# Fitting a helical minibinder to acylphosphatase

An arginine stands at the start of a helix, just past a glycine-rich loop, in the middle of this site on a Bacillaceae acylphosphatase. The binder is a 69-residue miniprotein that lays two helices across that surface. All structures and binding changes here are computed, not measured in the lab.

Target sequence: MPRYDITVTGRVQGVGFRYFAQLEAKQRELTGWVKNEDDGSVRMEAEGKEEALNNFIRALAQARYPAEVDDIIPLTIESVETESDFRIIH

Starting binder: SLTDYFSKEELQEMKDELAEDMQFLKREFEKGMKDPNSKLSKAELEQQYKDNMTLLSTLSNQAQDAINE

This is the structural model for those sequences.
């Protein structure tokens, strides 16, 4: 299954965005992780069916106030295939 | 229900992450109030802070309610 490295910029830290991403990913049976970066962005890796990944990215772009997404930058990366969960990491 | 997607351990971790978000939000608010070049007025910064803290408190309470189920 495809795996994406995703960087999200905007007002995305301090607004429950990692929580939102984890819930959206679990609902779509995606595996991977999400973390805050020191530069104010949120970084994640997500793996699953391509349609579920596309729907996940679309949901991130529609995050509600007070979150405001400026850009989402996905890159295809090598699959891990052994993860069973989607976790917030540090 | 949140218990459809999260274990009670994950819900507790979620509360811990929301507390980290609250701490970060406070630091950013304090920086914004001291920034002479801020694009937002003092009133706008205060409203933004209030709205964000309300959201985070609501999410934390929802996680706690799910833990107590």
């Amino acid at each position: 299954m495809p795996r994406y490295d995703i960087t999200v910029t905007g007002r995305v830290q301090g607004v429950g965005f990692r929580y939102f991403a984890q819930l959206e990913a679990k609902q779509r049976e995606l595996t991977g992780w999400v973390k805050n970066e020191d530069d104010g962005s949120v970084r994640m890796e997500a793996e699953g069916k391509e349609e579920a990944l596309n729907n996940f990215i679309r949901a991130l772009a529609q995050a509600r106030y007070p979150a405001e997404v400026d850009d989402i930058i996905p890159l295809t990366i090598e699959s891990v295939e052994t993860e069973s969960d989607f976790r917030i990491i540090h | 229900s949140l218990t459809d997607y999260f274990s009670k351990e994950e819900l507790q971790e979620m509360k811990d992450e929301l507390a980290e978000d609250m701490q970060f939000l406070k630091r950013e608010f304090e920086k914004g109030m001291k920034d002479p070049n801020s694009k937002l007025s003092k009133a706008e910064l205060e409203q933004q802070y209030k709205d964000n803290m309300t959201l985070l408190s609501t999410l934390s309470n929802q996680a706690q309610d799910a833990i107590n189920e």

Mutations are always in the binder. Each mutant is built on, and compared with, the parent sequence, meaning the best design so far.

## The helix faces opposite target P66 and R18

The first mutant, N52Q, lengthens a helix 2 residue resting on target P66. Its predicted binding parallels the parent sequence, so N52 stays. Glutamine also reaches target V15, apparently to little effect.

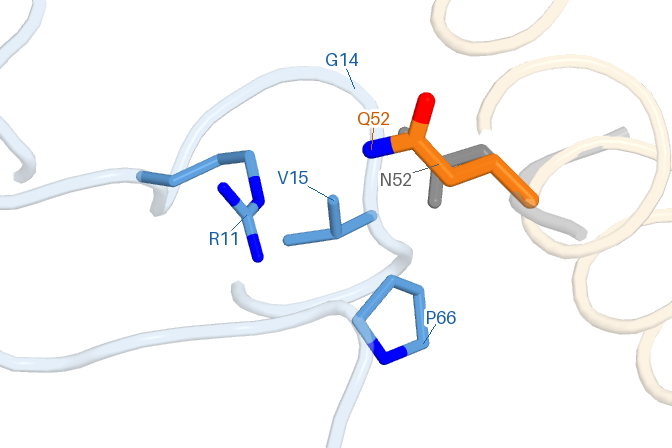
N52Q near target R11, G14, V15 and P66, with the old side chain gray, the new one orange and target residues blue. Each close-up shows one of several predicted models, with close polar atoms joined by dashes; some don't hold up in repeat predictions, and the text doesn't count them.

Next come E17R and Q48T. In helix 1, E17 forms a salt bridge with target R18, hydrogen-bonds to target H90 and touches target I88; in helix 2, Q48 grazes target R11 and Y65. The pair is predicted to bind far worse and is dropped. R17 keeps only target I88, and T48 just brushes target Y65. A positive charge beside target R18 is plausibly unwelcome.

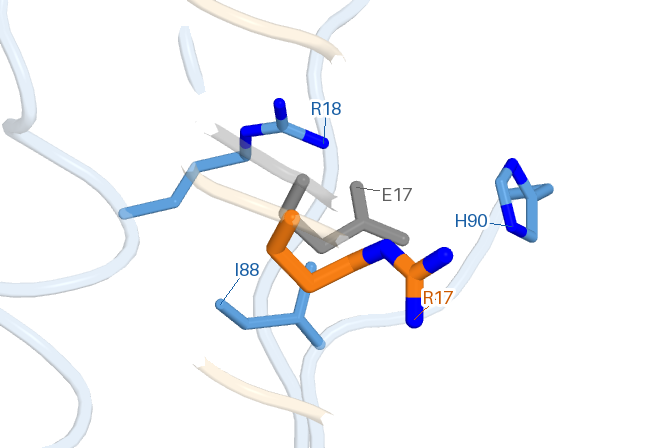
E17R beside target R18, I88 and H90.

E17V and Q48L replace the same salt-bridging glutamate and loosely placed glutamine. Bottom line: greatly improved predicted binding, and a new parent sequence. V17 also keeps only target I88, while L48 settles against target R11 and Y65. Nonpolar packing may outweigh the lost polar bonds, though neither mutation can be credited alone.

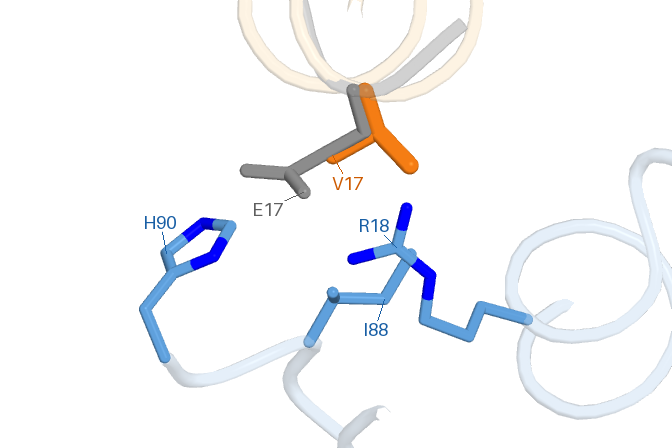
E17V beside target R18, I88 and H90.

V17W enlarges the residue on target I88, and L56N changes a helix 2 leucine lying on target V15. This mutant is predicted to underperform the parent sequence. W17 spreads over target R18, I88, I89 and H90, and N56 bonds to the target G14 backbone. However, binder E20 loses its bridge to target R18, and binder D21 its bond to the target G16 backbone, suggesting a displaced helix 1.

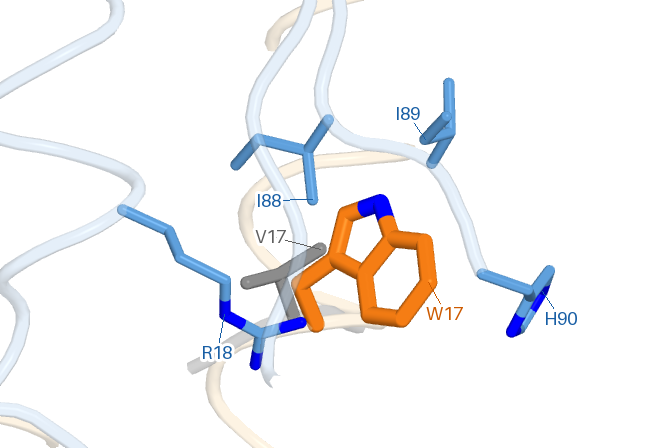
V17W with target R18, I88, I89 and H90.

D21N comes paired with N52Q, on target P66. Besides its backbone bond, D21 touches target G14 and pairs with target R18. The prediction is a far poorer binder, with no reliable placement on the target. Since N52Q alone was neutral earlier, losing the aspartate's charge is the likelier cause.

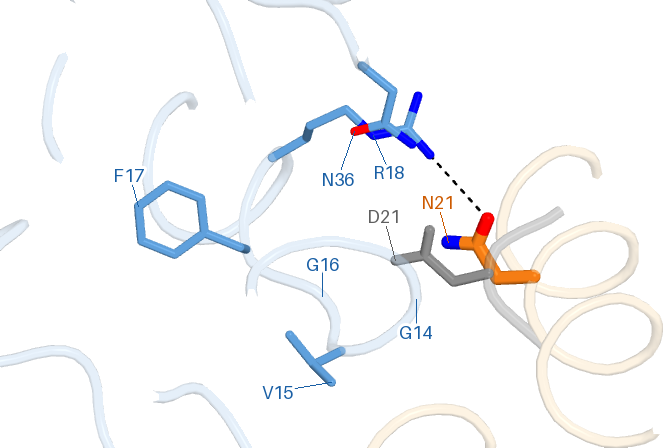
D21N with target residues G14 through R18 and N36.

## The N-terminal loop and the polar contacts

F6Y adds a hydroxyl to a binder loop residue nestled among target Y19, Q22, L23 and K26. Bottom line: predicted binding is essentially unaffected, and F6 stays. Tyrosine hydrogen-bonds to target Q22 and the target L23 backbone but leaves target Y19. Those bonds may merely replace bonds to water.

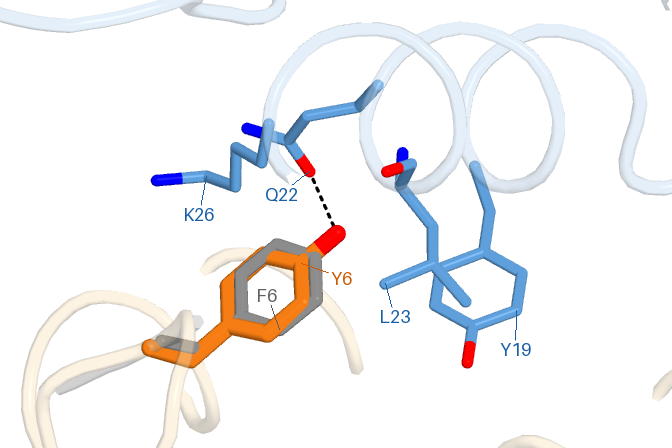
F6Y among target Y19, Q22, L23 and K26.

N52Q now returns alone, again replacing an asparagine on target P66. Its computed binding matches the parent sequence, which is retained. Q52 adds target V15 and a bond to the target G14 backbone, and binder L56 reaches that glycine too. The contacts don't explain the lack of gain.

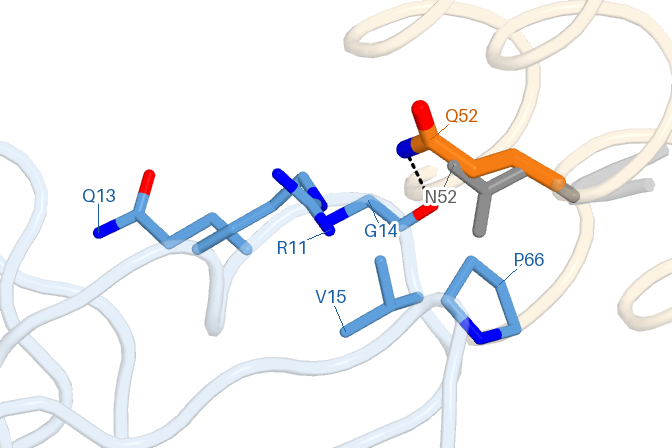
N52Q near target R11, Q13, G14, V15 and P66.

E10D and E20S shorten two helix 1 glutamates, which pair with target K26 and R18 respectively. This is expected to be a poorer binder. D10 switches to target R87 and stays near the like charge of target D85, while S20 scarcely reaches target R18. Either lost pairing could be responsible.

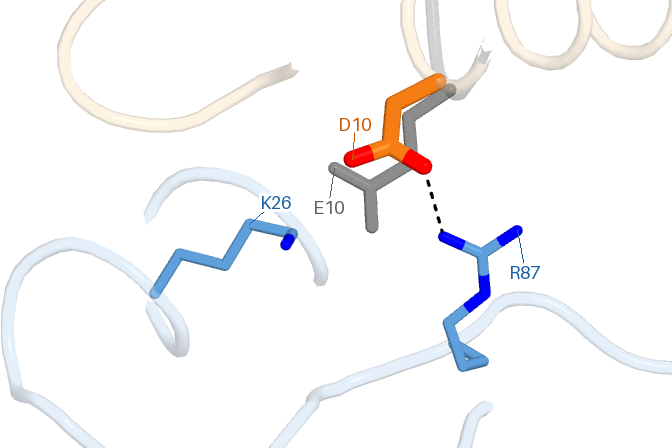
E10D with target K26 and R87.

D21I removes the carboxylate held by target G16 and R18, while L48E puts a charge where leucine meets target R11 and Y65. The upshot is much poorer predicted binding. No dependable bound arrangement emerges, so there are no contacts to read, but the result fits a need for aspartate at binder position 21.

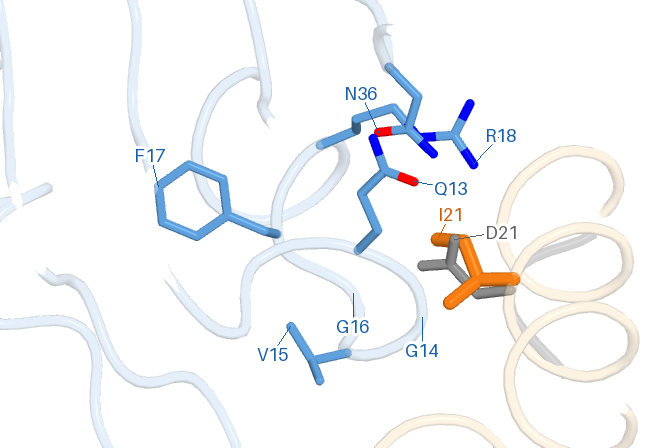
D21I laid onto the earlier design's pose, with target Q13 through R18 and N36.

## Around target Y19 and Y65

L18W enlarges a helix 1 leucine that only skims target G16 and Y19. The mutant is predicted to underperform the parent sequence by a wide margin. Tryptophan leans on target Y19, but binder E20 loses its salt bridge, D21 its backbone bond and L56 its contact with target V15. As in the V17W mutant, bulk probably shifts the binder.

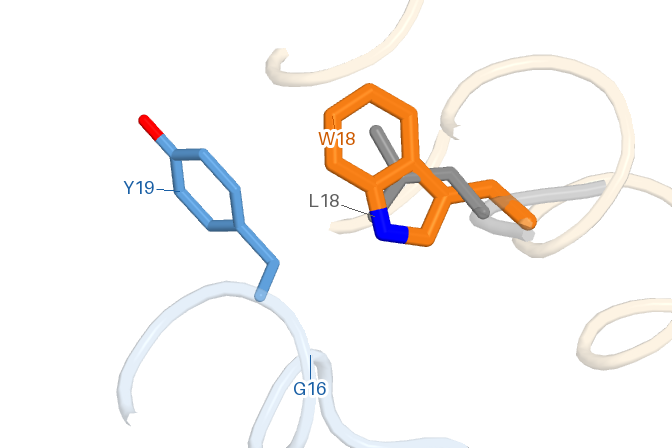
L18W beside target G16 and Y19.

D51L replaces a helix 2 aspartate that both touches and hydrogen-bonds to target Y65. The prediction is a far weaker binder. Leucine finds no lasting partner on the target, suggesting that this spot depends on a polar group meeting the tyrosine.

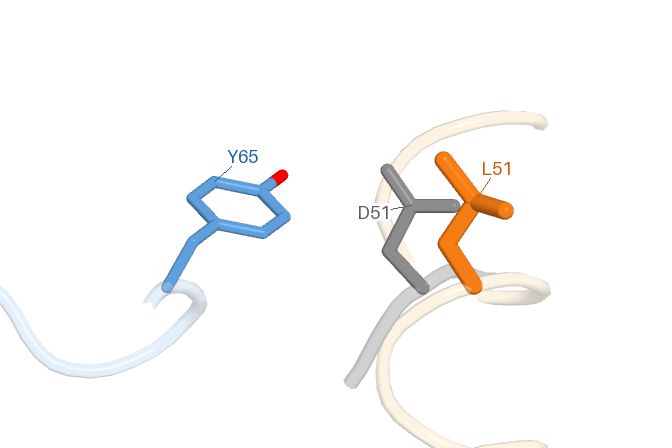
D51L beside target Y65.

L59W enlarges a helix 2 residue resting on target Y19. Bottom line: little change in modelled binding, so L59 stays. W59 adds target G16, and binder M14 and L18 gain packing, but binder Y5 loses its backbone hydrogen bond to target K26. Gains and losses may cancel.

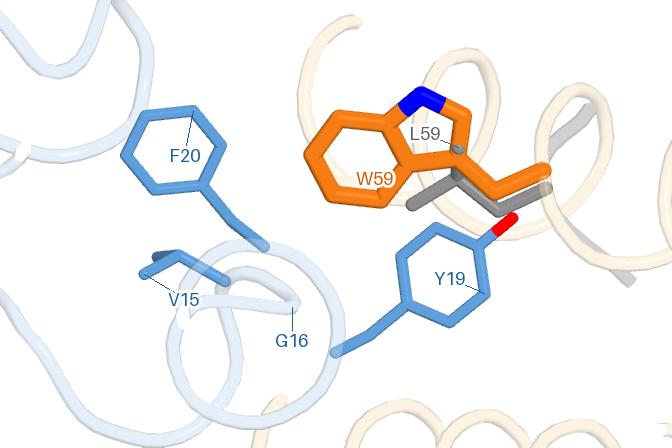
L59W with target V15, G16, Y19 and F20.

F6L trims the ring lying among target Y19, Q22, L23 and K26, while L59Y adds one opposite target Y19. Predicted binding is on par with the parent sequence, and neither is kept. L6 retains only target K26, while Y59 touches target G16 and Y19 and hydrogen-bonds to the latter. Binder M14 spreads onto target Q22 and L23, perhaps compensating for the missing ring.

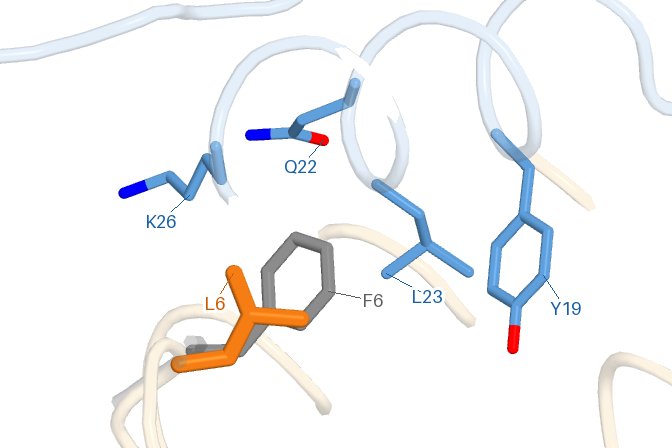
F6L among target Y19, Q22, L23 and K26.

## Along the target's glycine-rich loop

F24Y alters a helix 1 ring covering target Q13 and G14, and L55H a helix 2 leucine on target P66. The result is improved predicted binding, and this becomes the parent sequence. Y24 keeps the same partners, while H55 holds target P66 and adds a bond to the target V15 backbone. That bond is an appealing explanation, but the mutations are not tested separately.

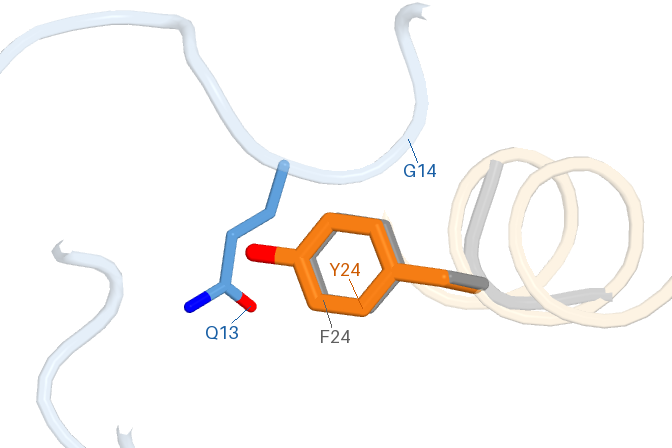
F24Y against target Q13 and G14.

L48V shortens the residue on target R11 and Y65. Alongside it, N52Q replaces an asparagine that now bonds to the target G14 backbone and touches target V15 and P66. The mutant is predicted to underperform the parent sequence. V48 hardly reaches target Y65, and Q52 keeps the packing without the bond. Both side chains may be ill-suited in length here.

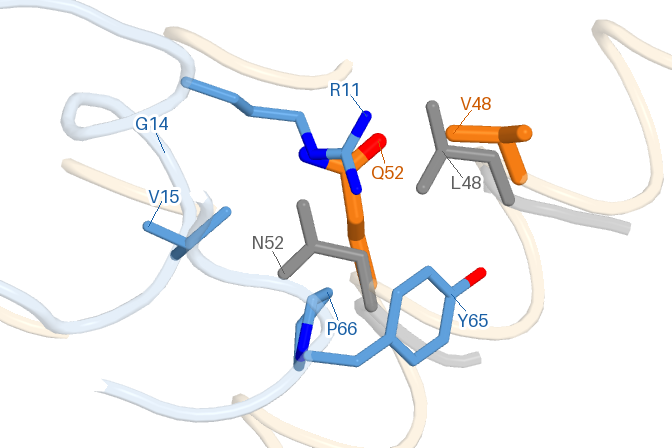
N52Q and L48V with target R11, G14, V15, Y65 and P66.

## The target's helix and C-terminal tail

Y5V changes a loop tyrosine lying on target K26 and Q27, and E10F removes a salt bridge to that lysine. This is expected to be a far poorer binder. F10 lies against target Q22 and K26, but V5 makes no stable contact, and binder L2 and F6 lose some packing. The binder's N-terminal loop seems to loosen.

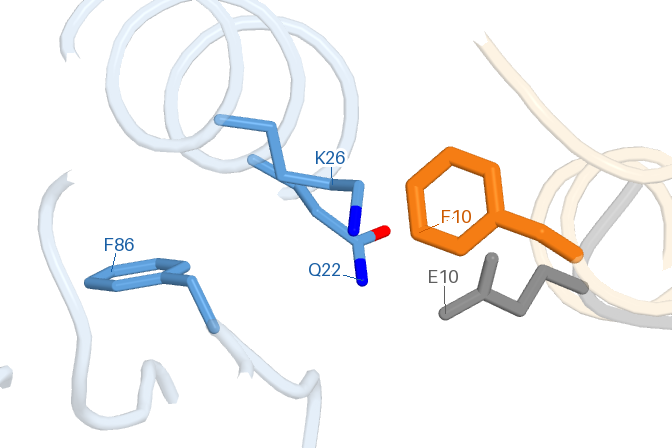
E10F with target Q22, K26 and F86.

V17N and L48M swap the nonpolar residues on target I88 and on target R11 and Y65. Bottom line: poorer predicted binding. N17 keeps target I88 and bonds to target H90, but M48 lets go of target Y65, and binder N52 loses target G14 and V15. A looser helix 2 may outweigh the added bond.

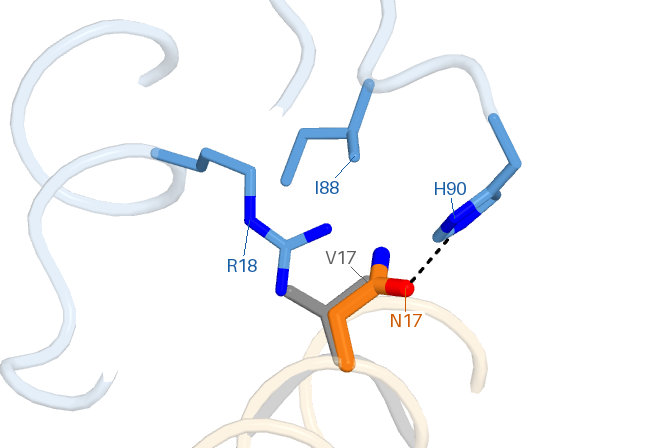
V17N beside target R18, I88 and H90.

M14V shortens a helix 1 methionine that touches target Y19. Its predicted binding outperforms the parent sequence, and it is kept. Valine preserves that contact, and binder F6 now reaches the same tyrosine, possibly because the smaller neighbor leaves it room.

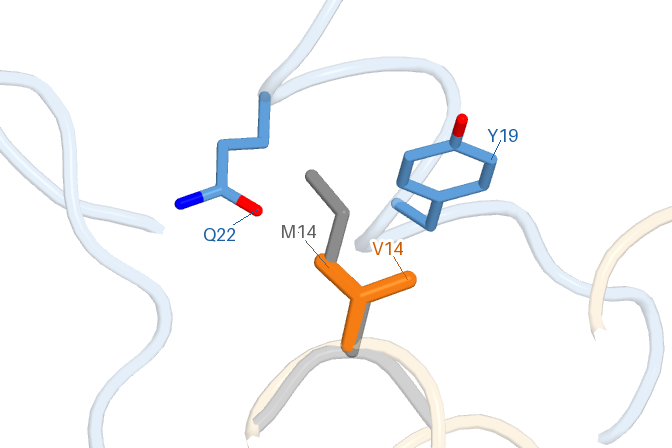
M14V beside target Y19 and Q22.

## The whole interface

The best design carries M14V, E17V, F24Y, Q48L and L55H. It is predicted to bind far better than the start, with a confidently modelled interface.

Final binder: SLTDYFSKEELQEVKDVLAEDMQYLKREFEKGMKDPNSKLSKAELEQLYKDNMTHLSTLSNQAQDAINE

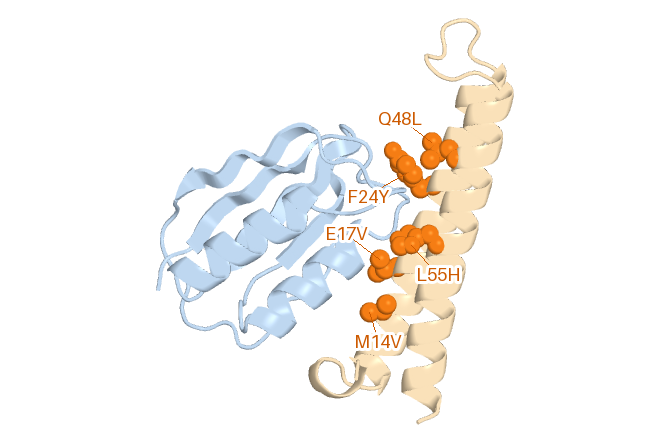
The final complex, with the target pale blue, the binder pale orange and side chains that differ from the start as orange spheres.

The predictions favor two polar anchors on the binder: D21, meeting target R18 and the G16 backbone, and D51, meeting target Y65. The case for D51 is direct, while that for D21 rests on double mutants. Binder N52 and H55 add bonds to the backbone of the target's glycine-rich loop, and binder Y24 covers it. Glutamates at binder positions 10 and 20 are favored for reaching target K26 and R18.

For packing, the predictions prefer compact valines at binder positions 14 and 17, leucine at 48 spanning target R11 and Y65, and a retained tyrosine at 5. Positions 6 and 59 tolerate the aromatic and leucine alternatives tried. They disfavor tryptophan at 18 and leucine at 51, along with combinations that put arginine or tryptophan at 17, remove the charge at 21, or strip both Y5 and E10 from around target K26.